# Reviewing nanobody swaps against a Bacillales peptidase-domain protein

This site posed a problem of mixed chemistry: hydrophobic side chains lay among aspartates, arginines and exposed backbone, so a binder had to cover greasy surface without leaving polar groups unpartnered. The target was a peptidase S24/S26A/S26B/S26C domain-containing protein from Bacillales, possibly a single domain of it, and the binder was a 114-residue nanobody. All structures and outcomes were computed, and none was measured experimentally.

Target sequence: MGKREVAIVGKGFTKDFFDVDAFDCDLHKYPMLCVDKSHSAIIAFELADMGLSQMGLKPGDYLLFSDFCTDSVHNKIILVRMEDRYIIRLAKAISPDTSIVGTPGDIYPSMVLPSENIRIIGVMSGFIKPHDNLEILPGGDL

Starting nanobody: QVQLVESGGGLVQAEGSLRLSCLVSGDRSRALYLGWYRQAPGKQREFVARIDVLERIKYADSVRGRFTISKDNSKKTLYLQMGSLQPEDTAVYYCRLKSDDDYWGQGTQVTVSS

Numbering runs sequentially along each chain and follows no antibody scheme. Every swap was in the binder, and each candidate was built on and compared with the incumbent, the best design up to that point.

## 1. Position 30

With R30->M in CDR1, the binder was predicted to perform like the incumbent, and the swap was dropped. The arginine had rested against target R4 despite their like charges. Methionine removed that pairing and touched target R4, S40 and I42, but binder R50 lost a hydrogen bond to the backbone of target D24. Gains and losses may have cancelled.

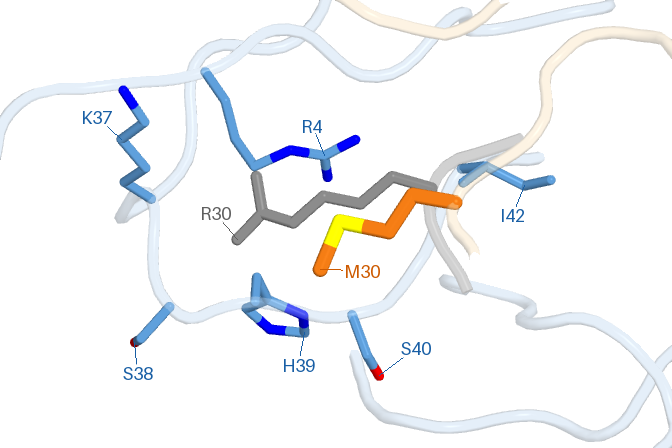
R30->M near target R4, S40 and I42, with the old side chain gray, the new one orange and target residues blue. Only one of the repeated predictions is pictured each time, with dashes for its possible hydrogen bonds; a bond that most other predictions lack is treated as absent in the text.

## 2. Positions 29 and 54

When S29->L in CDR1 and L54->N in CDR2 were applied, binding was expected to weaken sharply. S29 had only grazed the target around I42, whereas L54 had nestled against target V20, I43 and Y86. The candidate had no reliable pose. Asparagine plausibly suited that hydrophobic patch poorly, though the two swaps could not be separated.

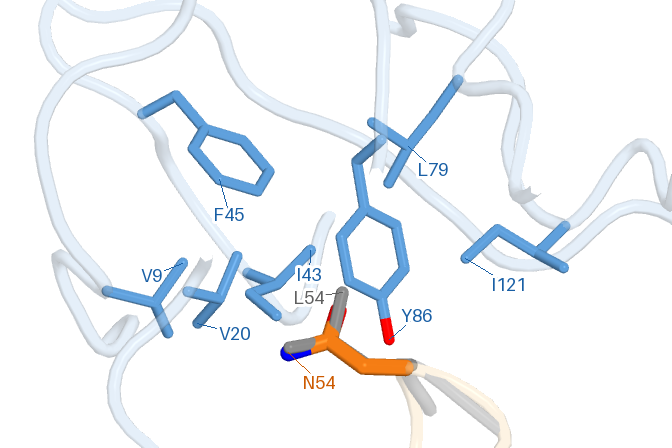
L54->N, laid onto the earlier design's pose, near target V20, I43 and Y86.

## 3. Position 54

Checked in silico, L54->S alone looked like a major downgrade. Again, no placement on the target could be trusted. The leucine had supplied both nonpolar packing and a backbone hydrogen bond to target Y86. Serine has the same backbone groups, so the loss of the hydrophobic side chain was the likely cause.

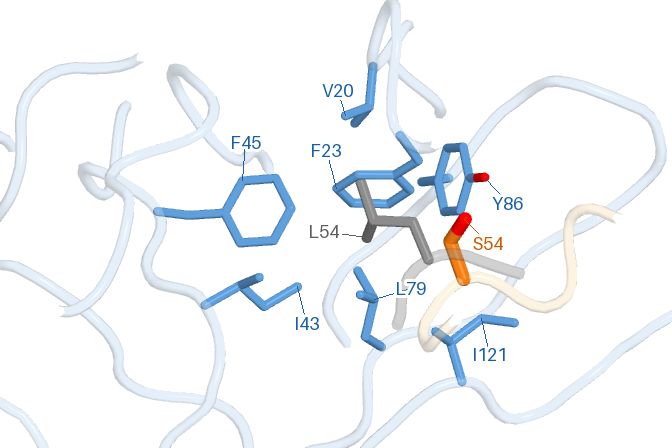
L54->S near target V20, I43 and Y86.

## 4. Positions 32 and 58

Carrying L32->F in CDR1 and K58->W in CDR2, the binder was predicted to match the incumbent, which stayed. Phenylalanine kept the leucine's contact with the target's helical L27 but not with I42. Tryptophan gave up a salt bridge to target D24 and merely brushed that loop, while binder R50 lost its backbone bond there. These contacts appeared dispensable in this setting.

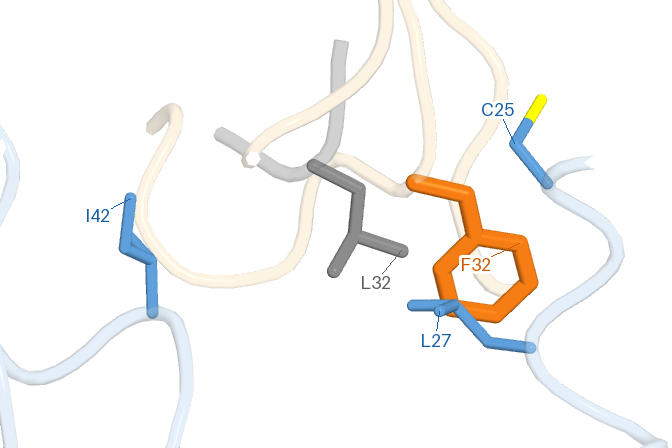
L32->F near target C25, L27 and I42.

## 5. Position 53

With V53->F applied in CDR2, binding was expected to strengthen, and this candidate became the incumbent. Valine had reached only target I42 and I43. The ring kept both and extended to target S66, D67 and I121, spanning several strand residues. That broader coverage apparently outweighed the loss of the salt bridge between binder R28 and target D67.

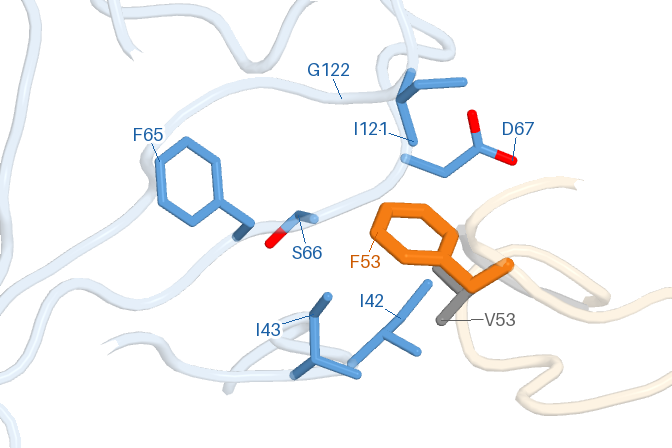
V53->F near target I42, I43, S66, D67 and I121.

## 6. Positions 52 and 54

The CDR2 pair D52->E and L54->Y looked like a severe downgrade in silico. D52 had leaned on target F23, and L54 on V20, I43 and Y86, but the candidate found no dependable pose. Both replacements were larger and may have crowded the loop, although neither was tested alone.

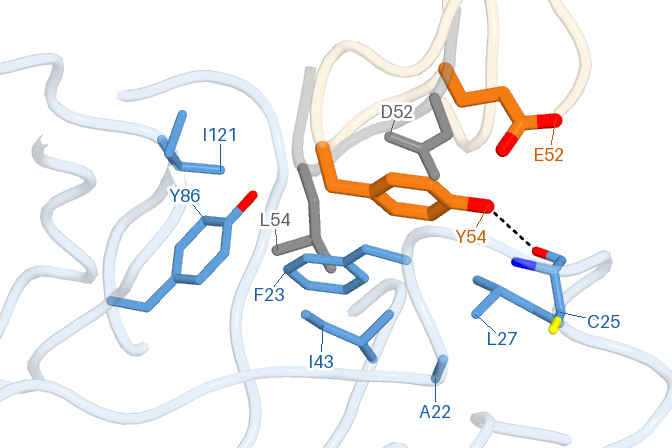
L54->Y and D52->E near target F23, I43 and Y86.

## 7. Positions 32 and 55

With L32->Y in CDR1 and E55->N in CDR2, the binder was predicted to underperform the incumbent. Tyrosine kept target L27, added I42 and hydrogen-bonded to the backbone of target E5. Asparagine preserved the glutamate's backbone bond to target R81 and its contact with I121, but lost the salt bridge to R119. The missing charge was a plausible, unproven explanation.

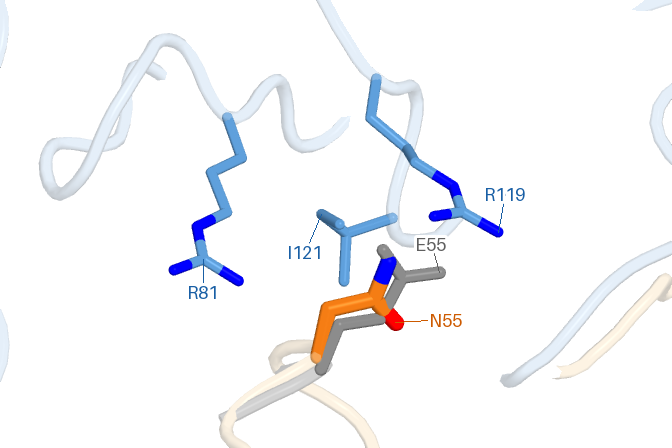
E55->N near target R81, R119 and I121.

## 8. Positions 32 and 50

When L32->K in CDR1 and R50->S in CDR2 were applied, binding was expected to stay about the same, and neither was retained. Position 32 traded contact with target L27 for I42, presumably through the lysine's hydrocarbon stem. Serine gave up the arginine's packing on target C25 and made no lasting contact, suggesting that R50 contributed little here.

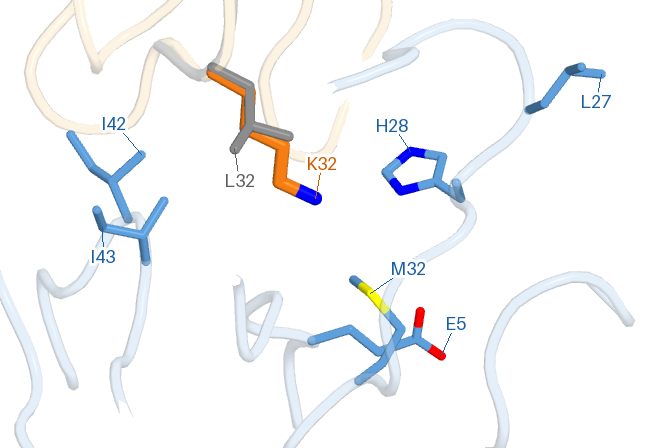
L32->K near target L27 and I42.

## 9. Positions 28 and 33

Checked computationally, the CDR1 swaps R28->M and Y33->F looked like an upgrade, and both were carried forward. Position 28 had no persistent target contact before or after, and either ring at 33 lay against target C25. The pair removed a charge and a hydroxyl, but the contacts did not explain the gain.

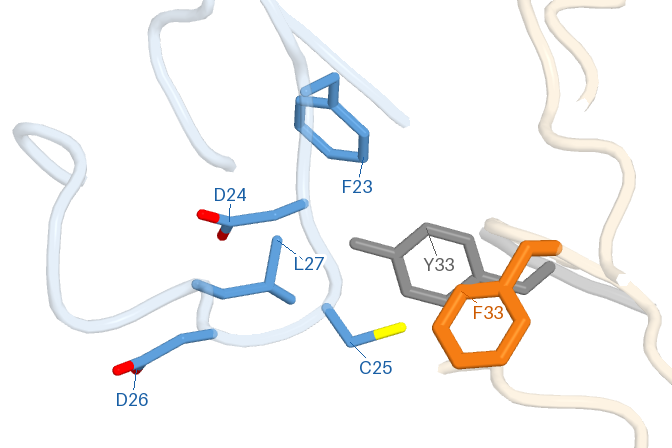
Y33->F near target F23, C25 and L27.

## 10. Positions 52 and 55

With D52->A and E55->F in CDR2, the binder was predicted to fall far below the incumbent. Alanine lost target F23 and scarcely reached C25. Phenylalanine lay against target R81, R119 and I121 but could not replace the salt bridge to R119. The pose shifted, and binder F53 lost target I42 while gaining L27. Charge at 55 again seemed relevant, though either swap could have moved the loop.

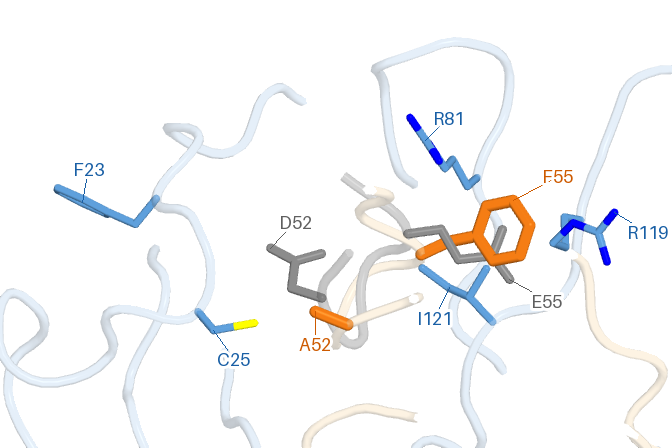
E55->F and D52->A near target F23, C25, R81, R119 and I121.

## 11. Positions 28 and 53

When M28->F in CDR1 and F53->V in CDR2 were applied, binding was expected to weaken greatly. Position 28 still had no stable contact. Valine held target I42 and I43 but surrendered S66, D67 and I121. This mirrored candidate 5, making the lost ring at 53 the likelier cause.

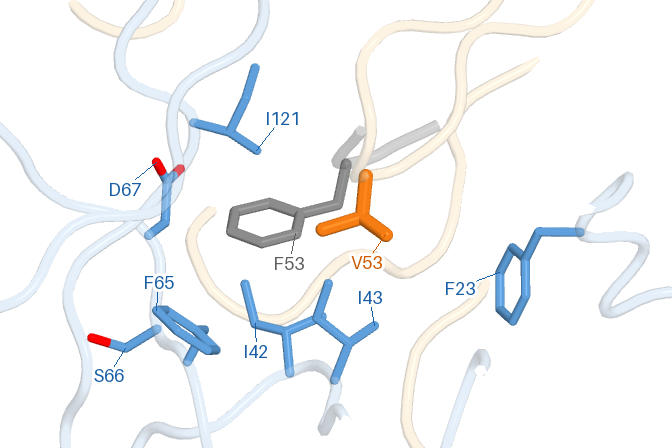
F53->V near target I42, I43, S66, D67 and I121.

## 12. Positions 53 and 54

In silico, F53->M with L54->F in CDR2 looked like a large downgrade. Methionine retained only target I42 and I43. Phenylalanine at 54 added target F23, F45 and L79 to the leucine's partners, but the backbone bond to target R81 disappeared. The wider hydrophobic contact at 54 did not rescue the pair, and each swap's share remained uncertain.

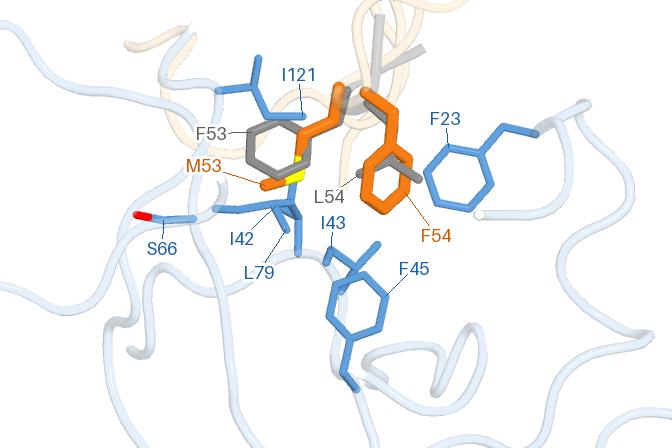
L54->F and F53->M near target F23, I42, I43, F45 and L79.

## 13. Positions 33 and 52

Given F33->L in CDR1 and D52->S in CDR2, the binder was predicted to perform on a par with the incumbent, which was kept. Leucine left target C25 and only skimmed F23. Serine maintained the aspartate's contact with target F23, and binder K58 gained a salt bridge to target D24. Neither the ring at 33 nor the charge at 52 seemed essential.

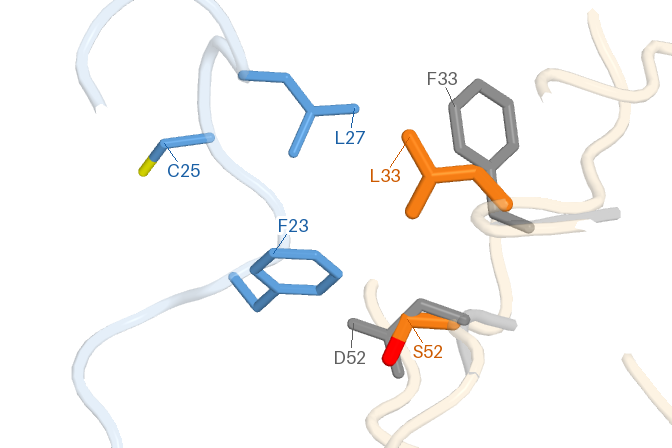
F33->L and D52->S near target F23 and C25.

## 14. Positions 32 and 33

With L32->K and F33->G applied in CDR1, binding was expected to strengthen, and the candidate became the incumbent. Lysine kept target L27 and I42, lost F23 and hydrogen-bonded to the backbone of target E5. Glycine gave up target C25.

Elsewhere, binder R50 and K58 formed salt bridges to target D26 and D24, respectively, and binder R56 bonded to target Y30. Contacts with target V20 and a bond to the S38 backbone were lost. Removing the ring may have let CDR2 settle against the acidic loop, but neither swap was isolated.

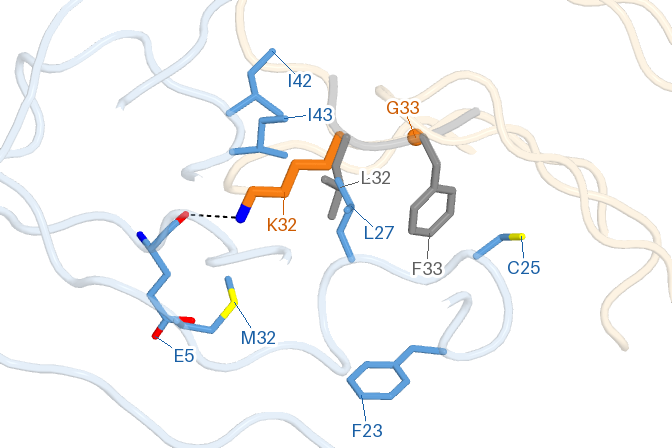
L32->K and F33->G near target E5, C25, L27 and I42.

## 15. Positions 54 and 56

The CDR2 swaps L54->V and R56->S looked like a steep downgrade when modelled. Valine kept target Y86 and reached I121, but lost I43 and the backbone bond to R81. Serine abandoned the arginine's hydrogen bonds to target Y30 and the D21 and A22 backbone, along with its packing on C25. Both side chains were probably too short, and new contacts with target D24 and D26 did not compensate.

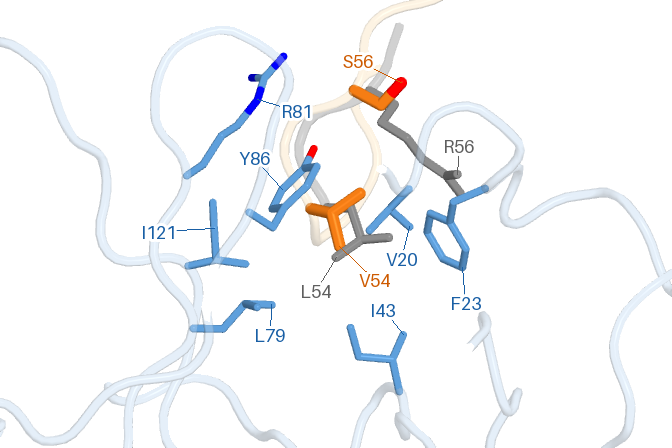
L54->V and R56->S near target F23, I43, R81, Y86 and I121.

## 16. Position 53

With F53->M alone in CDR2, the binder was predicted to underperform the incumbent by a wide margin. Methionine kept target I42 and I43 and touched F65 and S66, but lost D67 and I121. Binder R50 also switched its salt bridge from target D26 to D24. A flexible hydrophobic chain was apparently no substitute for a broad, rigid ring.

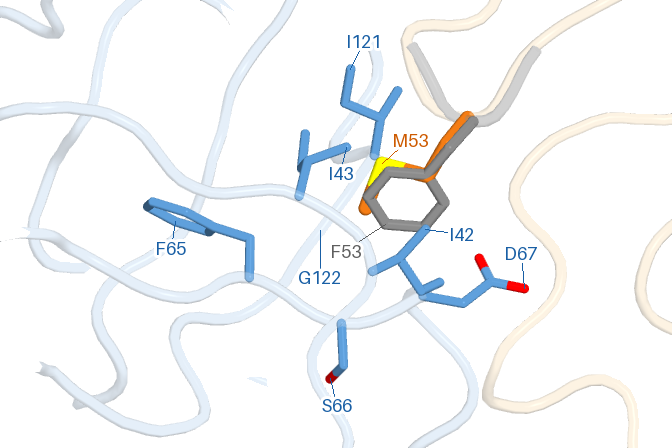
F53->M near target I42, I43, F65, S66, D67 and I121.

## The final design and what the target wanted

Candidate 14 was the best overall, with a confidently modelled interface and predicted binding far better than the start's. Its net swaps were R28->M, L32->K, Y33->G and V53->F.

Final nanobody: QVQLVESGGGLVQAEGSLRLSCLVSGDMSRAKGLGWYRQAPGKQREFVARIDFLERIKYADSVRGRFTISKDNSKKTLYLQMGSLQPEDTAVYYCRLKSDDDYWGQGTQVTVSS

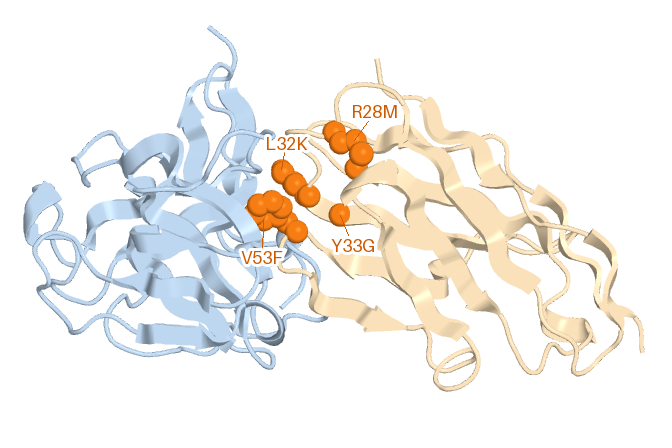
The whole final complex, with the target pale blue, the binder pale orange and side chains that differ from the start as orange spheres.

The predictions favored an interface centred on CDR2. The firmest preferences were phenylalanine at binder position 53, spanning target I42, I43 and I121, and leucine at 54, against target I43 and Y86 with backbone bonds to R81 and Y86. They also favored glutamate at 55 facing target R119 and arginine at 56 bonding to target Y30 and the D21–A22 backbone, although that evidence came only from paired swaps.

The periphery was more forgiving. Lysine at 32 with glycine at 33 was favored as a pair, and methionine at 28 arrived without a contact to justify it. Binder R50 and K58 complemented target D26 and D24, yet each had been replaced in an earlier pair without a net predicted cost. Binder D100 in CDR3 formed a salt bridge with target R4 but was never varied.

The predictions argued against valine or methionine at 53, serine at 54 and, more tentatively, neutralizing 55 or shortening 56. Every candidate that replaced L54 fared far worse in the models, whether the new side chain was smaller, more polar or aromatic.